User: How can a helical minibinder cover a surface where greasy side chains lie among positive charges and exposed backbone? The target is small ribosomal subunit protein uS8c from Oltmannsiellopsis viridis.

Target: MVNDCISDLLTRIRNANLVKKEKLIIPNTRVSRNICALLEKEGFIDSCQVNSTEELALQLKYKGRERKPCITNLRRISKPGLRIYASYKNIPKILNGMGVVFVSTSQGLMTDREARYRKLGGEIVCSVW

Starting binder: GPSKAEELEIAQNIIDFLDEQIPYYLKHGLEEEFEDLAFNLIKIIAKQHKINLKRFKRRVMKRLRKLMKEKKAAQ

Folding the sequences together gives this model.
């Protein structure tokens, strides 16, 4: 569905990792920039660069001699038809804290760790590990 | 609140998300933490969608425990 751009973005990243692409070109939107910048900051991709007003380029990250994707799991949590919001106290912990949850707060998209530190709740967007 | 059909769809969405997580929780010995995660999500969703928590928890947890047991036996 066209109206779930975040799920489409996450699927593109997963598919690119499965075929071990080095680079992925996606639409340059506020949402895609925010998610990919956080993925880069957390070490799940090598880099995220603006190619043009319309294109964002991701340098995908692999580890070890087997060239295993750094992203093992990347899943949408809150989605149209099932929106999930939590206070900072109720943000779910994935894999007992080994996973990262992206939270959309009034101060921007951030990790669950940052959201708890700042005492900000928000929409539980996705998980990554 | 939601219709019975909507509640079942919501339950299945949560189950699908958590089912995908099960192999990793089992691999790391985090069975208790998996149930804690499931319970946390059930509580949040039941509150936000005005679903009866006791009924929703029973439905979702019954299915997840079955899936967990099946995957653990298959290891």
């Amino acid at each position: 569905m066209v109206n779930d751009c975040i799920s489409d973005l996450l699927t593109r990243i997963r598919n690119a990792n499965l075929v071990k692409k080095e680079k992925l070109i996606i639409p340059n939107t506020r949402v895609s920039r925010n998610i990919c910048a956080l993925l880069e900051k957390e070490g799940f991709i090598d880099s995220c660069q603006v190619n043009s007003t319309e294109e964002l380029a991701l340098q995908l990250k692999y580890k070890g001699r087997e060239r295993k994707p750094c992203i093992t799991n990347l899943r949408r949590i809150s989605k149209p038809g099932l929106r999930i919001y939590a206070s900072y106290k109720n943000i779910p912990k994935i894999l007992n804290g080994m996973g990262v949850v992206f939270v959309s707060t009034s101060q921007g998209l951030m990790t669950d760790r940052e959201a708890r530190y700042r005492k900000l709740g928000g929409e539980i967007v996705c998980s990554v590990w | 609140g939601p219709s019975k059909a909507e509640e079942l769809e919501i339950a299945q969405n949560i189950i699908d998300f958590l089912d995908e997580q099960i192999p990793y929780y089992l691999k790391h010995g985090l069975e208790e933490e998996f149930e804690d995660l499931a319970f946390n999500l059930i509580k949040i969703i039941a509150k936000q969608h005005k679903i009866n928590l006791k009924r929703f928890k029973r439905r979702v947890m019954k299915r997840l425990r079955k899936l967990m047991k099946e995957k653990k036996a298959a290891q």

Advisor: It has to bury nonpolar surface while leaving polar groups with partners or access to water. All structures and binding changes here are computed, not measured. Each design is compared with its parent, the best design so far.

User: What happens on mutating the binder's asparagine 13 to glutamate, glutamate 20 to isoleucine and tyrosine 25 to glutamate?

Advisor: Computed binding goes down sharply. In the parent's first helix, Asn13 touches target Lys79, Glu20 forms a salt bridge with target Arg75, and Tyr25 lies against target Leu95 and hydrogen-bonds to its backbone. The variant cannot be placed reliably, so its contacts are unknown.

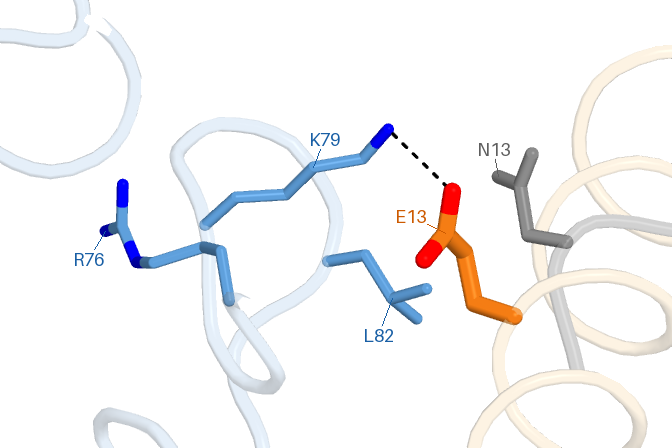
Asparagine 13 to glutamate near target Arg76, Lys79 and Leu82, with the old side chain gray, the new orange and target residues blue. Throughout, dashed lines are the polar contacts of just the one model drawn; some don't hold up in repeat predictions, and the text doesn't count them.

User: And asparagine 13 to aspartate, glutamine 21 to threonine and tyrosine 25 to methionine?

Advisor: This is a much poorer predicted binder, with no dependable bound structure. Binder Gln21 only grazes the target in the parent. Methionine lacks the hydroxyl that Tyr25 can offer the backbone of target Leu95, a possible cost.

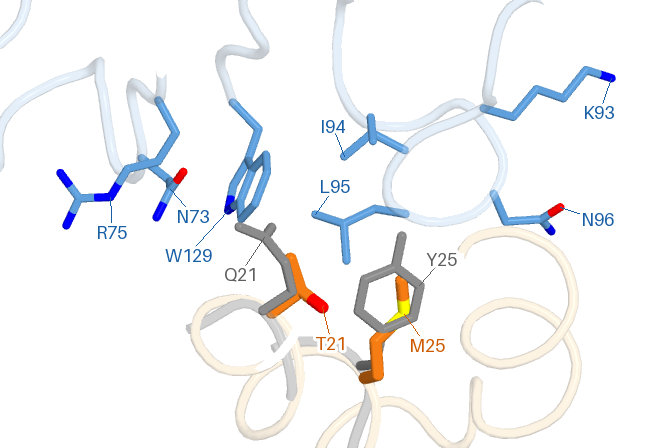
Tyrosine 25 to methionine and glutamine 21 to threonine, overlaid on the parent's pose near target Asn73, Arg75 and Leu95.

User: In the second helix, what about asparagine 40 to isoleucine and glutamine 48 to tryptophan?

Advisor: The predicted effect is strongly negative. The parent's Asn40 brushes target Asn90 and Pro92, while Gln48 touches target Ile84 and hydrogen-bonds to the backbone of Tyr85. A bulky indole may not fit there, though the new geometry is uncertain.

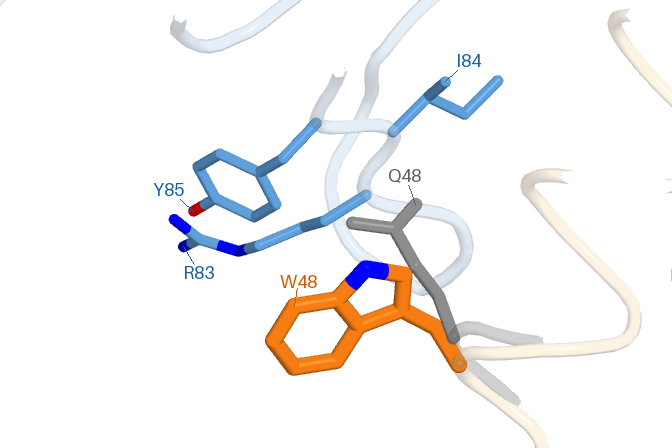
Glutamine 48 to tryptophan, overlaid on the parent's pose beside target Arg83, Ile84 and Tyr85.

User: Tyrosine 25 to methionine, isoleucine 45 to glutamine and glutamine 48 to methionine?

Advisor: Together they are predicted to destabilize the complex greatly, leaving its arrangement unclear. The methionines replace the binder's hydrogen-bond partners for the target backbone at Leu95 and Tyr85, and a polar amide replaces Ile45 against target Ile84. Any of these could matter.

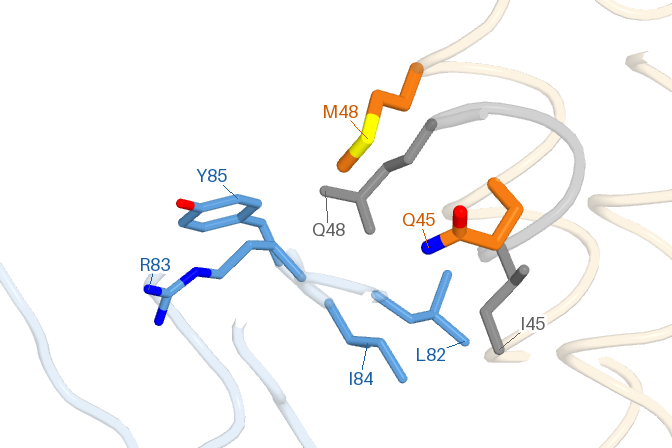
Glutamine 48 to methionine and isoleucine 45 to glutamine near target Leu82, Ile84 and Tyr85.

User: How about isoleucine 14 to arginine with phenylalanine 17 to isoleucine?

Advisor: Computed binding goes down. In the parent, Ile14 skims target Leu82 and Phe17 rests on target Arg75 and Ile77. Added positive charge may suit this basic surface poorly, but without a trustworthy pose that is conjecture.

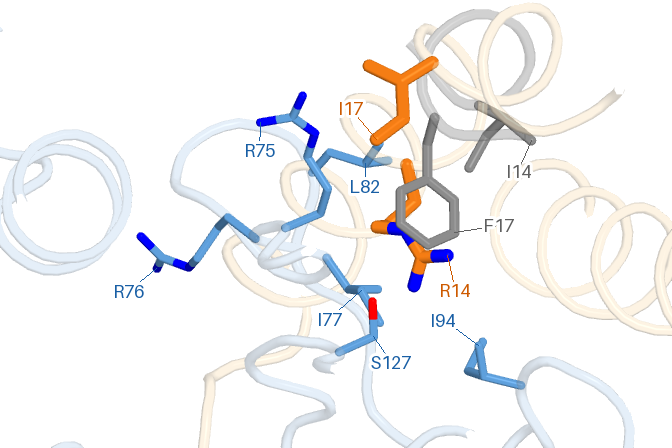
Phenylalanine 17 to isoleucine and isoleucine 14 to arginine, overlaid on the parent's pose near target Arg75, Ile77 and Leu82.

User: Isoleucine 14 to valine, glutamate 20 to alanine and glutamate 33 to proline?

Advisor: Predicted binding is essentially unchanged, and the parent stays. Binder Val14 still skims target Leu82, and Pro33 keeps the contact with target Asn96. Ala20 touches target Arg75 without the salt bridge, suggesting that this charge pair is dispensable here.

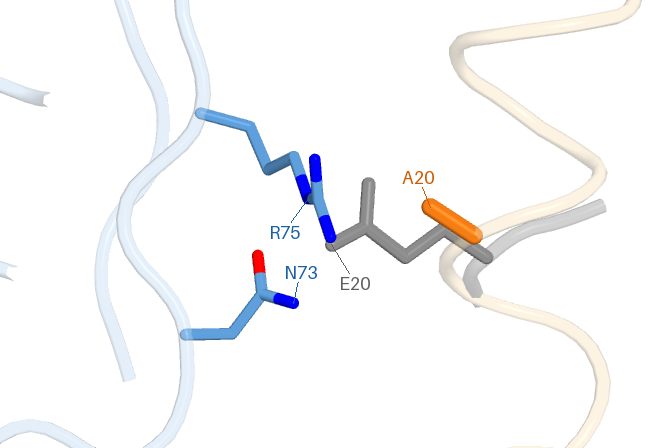
Glutamate 20 to alanine beside target Asn73 and Arg75.

User: What of leucine 41 to valine and histidine 49 to glutamate?

Advisor: The result is a far poorer predicted binder that has no settled position. The parent's Leu41 meets target Pro92, while His49 touches target Leu82 and hydrogen-bonds to the backbone of Arg83. Valine has less reach and a carboxylate cannot donate a hydrogen bond, so both sites may suffer.

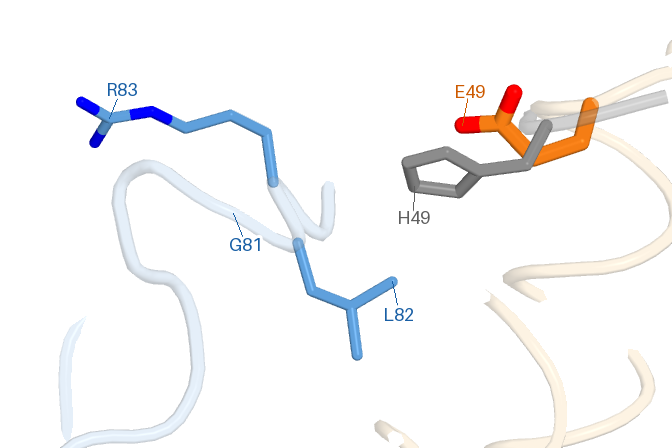
Histidine 49 to glutamate near target Gly81, Leu82 and Arg83.

User: Glutamate 20 to glycine and tyrosine 25 to isoleucine?

Advisor: Computed binding goes down steeply, and the new contacts cannot be assigned. The design with alanine at binder position 20 tolerates losing the salt bridge to target Arg75. Likelier causes are therefore glycine loosening the helix, or isoleucine lacking tyrosine's hydrogen bond to target Leu95.

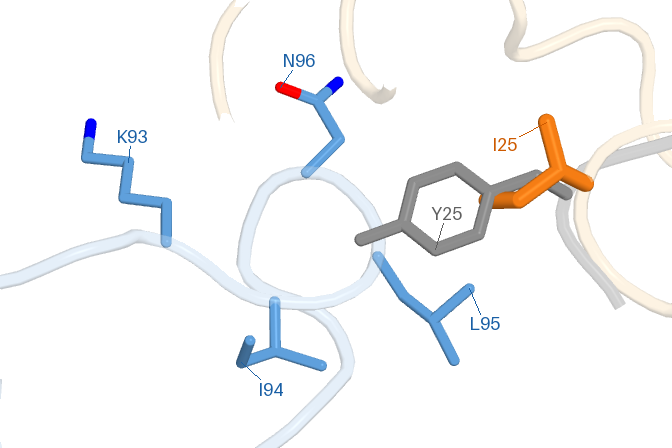
Tyrosine 25 to isoleucine, overlaid on the parent's pose near target Ile94, Leu95 and Asn96.

User: And phenylalanine 17 to isoleucine, isoleucine 44 to lysine and glutamine 48 to glycine?

Advisor: The predicted effect is again very negative, with no reliable placement. Lysine brings charge where binder Ile44 lightly touches target Ile84, Tyr85, Ala86 and Asn90, and glycine removes the amide that bonds to target Tyr85. The contribution of binder Ile17 cannot be separated from these.

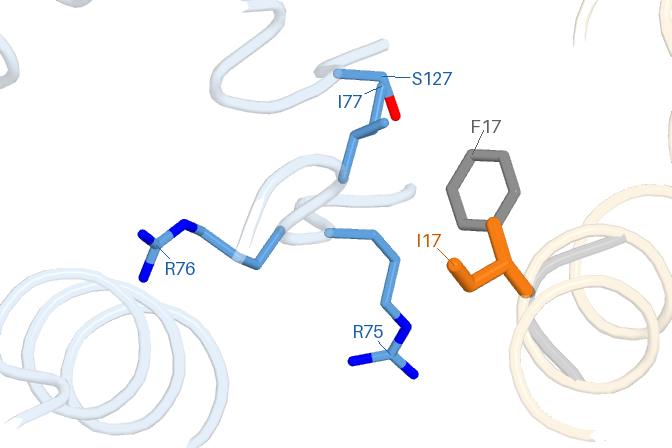
Phenylalanine 17 to isoleucine, overlaid on the parent's pose near target Arg75 and Ile77.

User: What about tyrosine 24 to aspartate, asparagine 40 to glutamine and isoleucine 45 to valine?

Advisor: Computed binding goes up, and this design becomes the parent. Binder position 24 keeps target Trp129 and trades Thr72 for Leu95, while position 45 moves from target Ile84 to Leu82. Gln40, one carbon longer than asparagine, now hydrogen-bonds to the backbone of target Asn90 and rests on Pro92. That reach may help, although no mutation is tested alone.

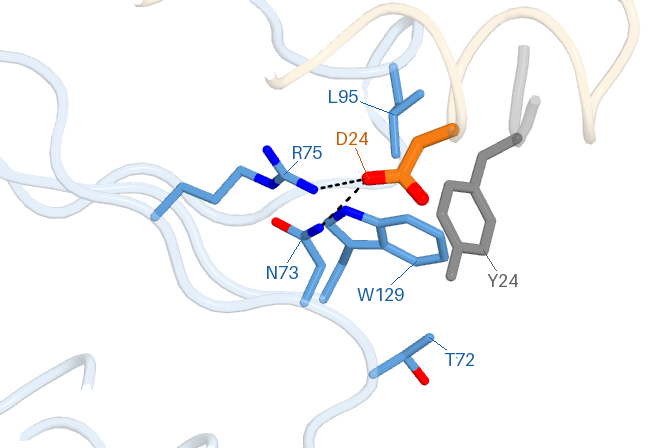
Tyrosine 24 to aspartate among target Thr72, Arg75, Leu95 and Trp129.

User: Isoleucine 14 to leucine by itself?

Advisor: It is predicted to stabilize the complex greatly and is carried forward. Both side chains contact target Leu82, but the binder shifts. Its Glu20 switches salt bridges from target Arg75 to Lys79, and its Gln21 gains a hydrogen bond to target Asn73 and contact with Arg75. Binder Tyr25 loses its bond to target Leu95, and His28 leaves target Met98. Leucine branches farther from the backbone and favors helices, which may let the first helix seat differently.

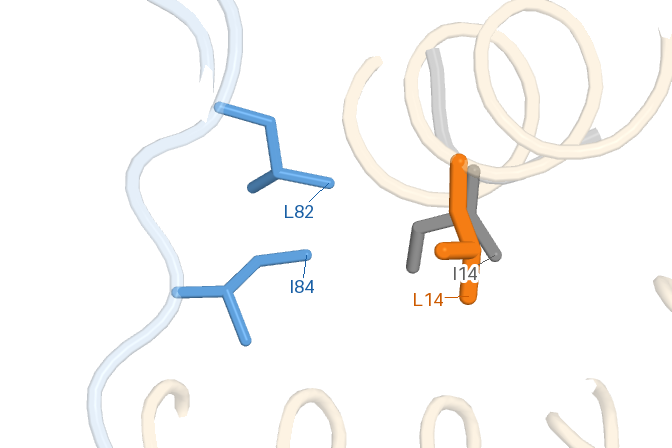
Isoleucine 14 to leucine beside target Leu82 and Ile84.

User: Aspartate 24 to serine with histidine 28 to threonine?

Advisor: That makes a poorer predicted binder. In the shifted parent, Asp24 hydrogen-bonds to target Asn73 and pairs with Arg75. Serine keeps the former and adds a bond to the backbone of target Thr72, but loses the salt bridge. Binder position 28 moves from target Thr72 to Trp129. Either the lost charge or the lost histidine could be responsible.

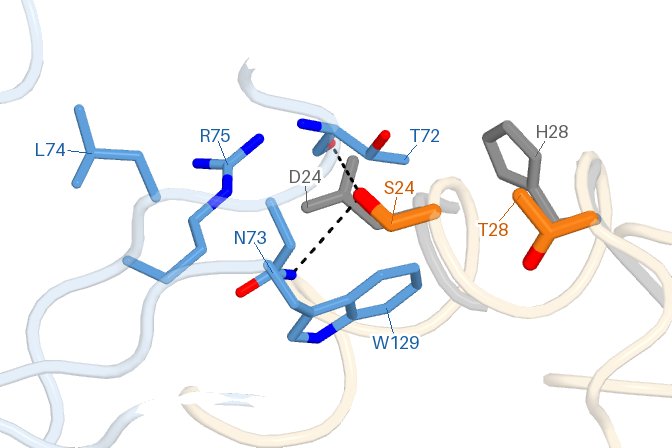
Aspartate 24 to serine and histidine 28 to threonine near target Thr72, Asn73, Arg75 and Trp129.

User: How do phenylalanine 17 to isoleucine and glutamine 21 to glutamate fare?

Advisor: The predicted effect is positive, and both enter the parent. Binder position 17 exchanges target Gly81 for Ile77 while keeping Lys79 and Leu82. Glu21 retains glutamine's hydrogen bonds to target Asn73 and Ser127, and its charge plausibly suits neighboring Arg75. Binder Ile17 also appears in earlier losing designs, so its companions or the pose probably matter.

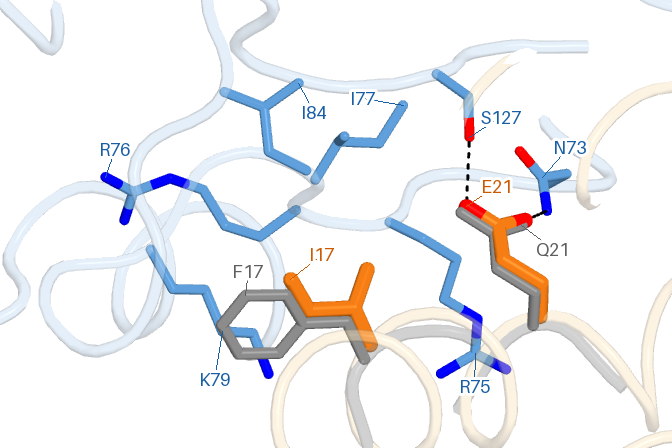
Glutamine 21 to glutamate and phenylalanine 17 to isoleucine near target Asn73, Arg75, Ile77 and Ser127.

User: Asparagine 13 to glutamate and aspartate 24 to glutamate?

Advisor: Computed binding holds level, so neither is kept. Binder Glu13 touches target Gly81 without asparagine's bond to its backbone. Glu24 gains contact with target Thr72 but loses the Asn73 hydrogen bond and Arg75 salt bridge. The contacts do not explain why this costs so little.

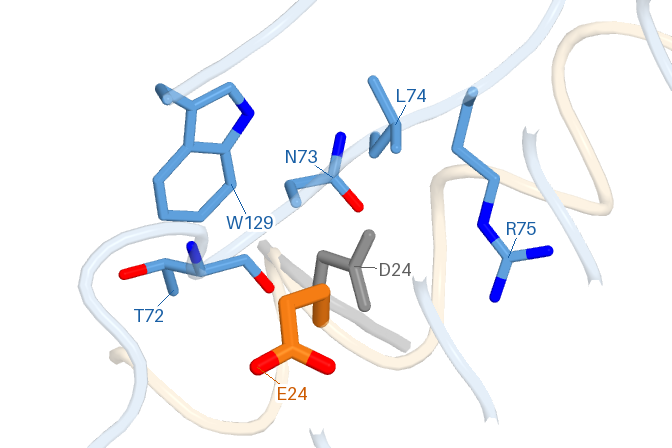
Aspartate 24 to glutamate beside target Thr72, Asn73, Arg75 and Trp129.

User: What if aspartate 24 to glutamate comes with isoleucine 17 to glutamate?

Advisor: This pair is predicted to destabilize the complex severely. Binder Glu17 keeps target Ile77 but loses Lys79 and Leu82. Elsewhere, binder Glu20 and Glu21 lose hydrogen bonds to target Arg75 and Ser127, and His49 leaves target Leu82. Since Glu24 is tolerated in the previous design, the likelier cause is a charge at position 17 facing nonpolar side chains.

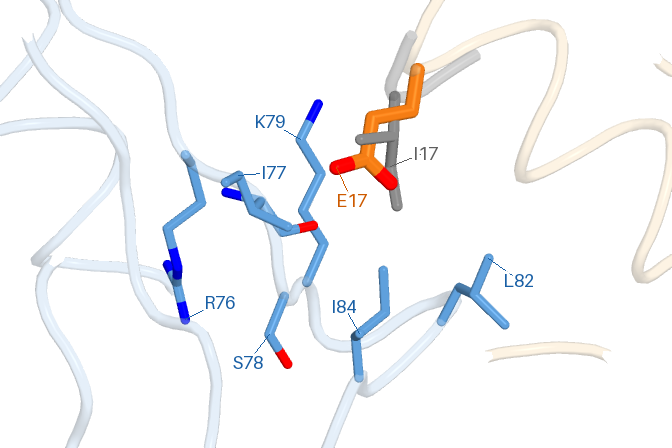
Isoleucine 17 to glutamate near target Ile77, Lys79 and Leu82.

User: Aspartate 24 to tryptophan, tyrosine 25 to valine and glutamine 40 to aspartate?

Advisor: Computed binding goes down a long way. Binder Trp24 bonds to the backbone of target Thr72 but gives up aspartate's polar links to Asn73 and Arg75. The parent's Tyr25 lies against target Trp129 and hydrogen-bonds to it, whereas Val25 makes no lasting contact. Asp40 lacks the bond Gln40 now makes to the backbone of target Lys93. Binder Glu21 gains a salt bridge to target Arg75 but loses Ser127. The damage may be cumulative.

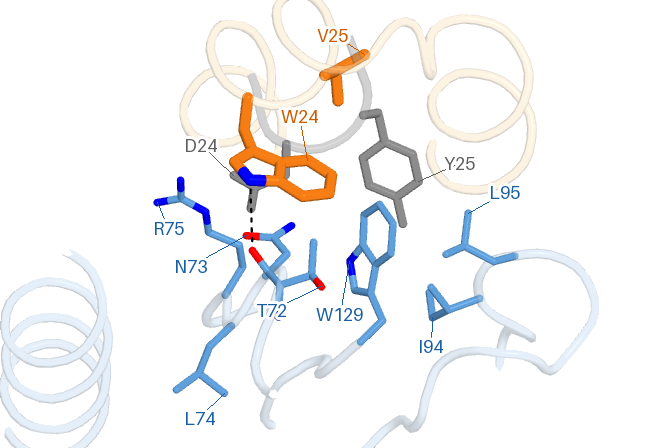
Aspartate 24 to tryptophan and tyrosine 25 to valine near target Thr72, Asn73, Arg75 and Trp129.

User: And glutamate 33 to aspartate?

Advisor: The predicted effect is neutral, and the parent stays. Either acid in the binder's second helix touches target Leu95, so the extra carbon seems unimportant.

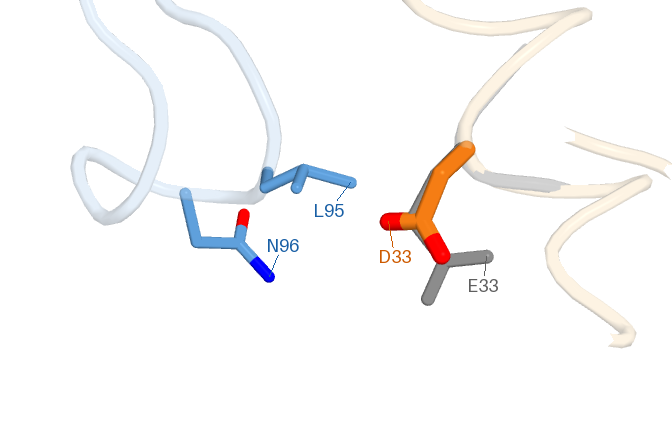
Glutamate 33 to aspartate beside target Leu95 and Asn96.

User: Which design ranks highest overall?

Advisor: The one combining isoleucine 14 to leucine, phenylalanine 17 to isoleucine, glutamine 21 to glutamate, tyrosine 24 to aspartate, asparagine 40 to glutamine and isoleucine 45 to valine. It is a far better predicted binder than the start.

Its sequence: GPSKAEELEIAQNLIDILDEEIPDYLKHGLEEEFEDLAFQLIKIVAKQHKINLKRFKRRVMKRLRKLMKEKKAAQ

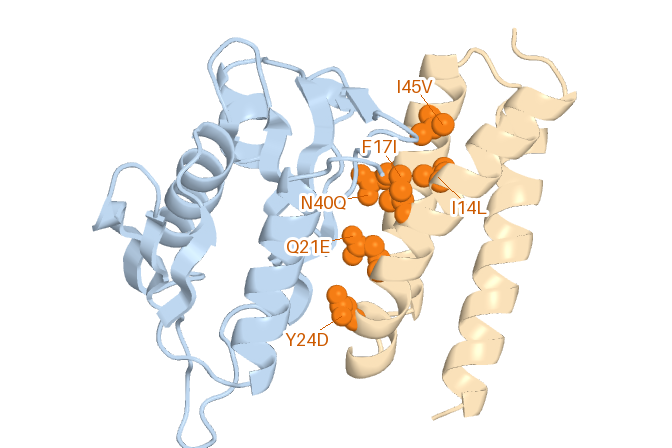
The final complex, with the target pale blue, the binder pale orange and side chains that differ from the start as orange spheres.

User: So what does this target want from a binder?

Advisor: The predictions favor aliphatic side chains at binder positions 14, 17, 41 and 45, covering target Ile77, Leu82 and Ile84. Leucine at 14 is the only gain traced to a single mutation.

Around that patch, they favor polar partners: binder Glu21 and Asp24 near target Asn73 and Arg75, Tyr25 against target Trp129, and glutamines at 40 and 48 reaching the target backbone. Most of this evidence comes from combined mutations. Binder positions 13, 20 and 33 tolerate some change, and individual salt bridges can be lost at little computed cost.

They argue against charge at binder positions 14, 17 and 44, glycine within the helices, and replacing Tyr25 or Gln48 with side chains that cannot keep their hydrogen bonds.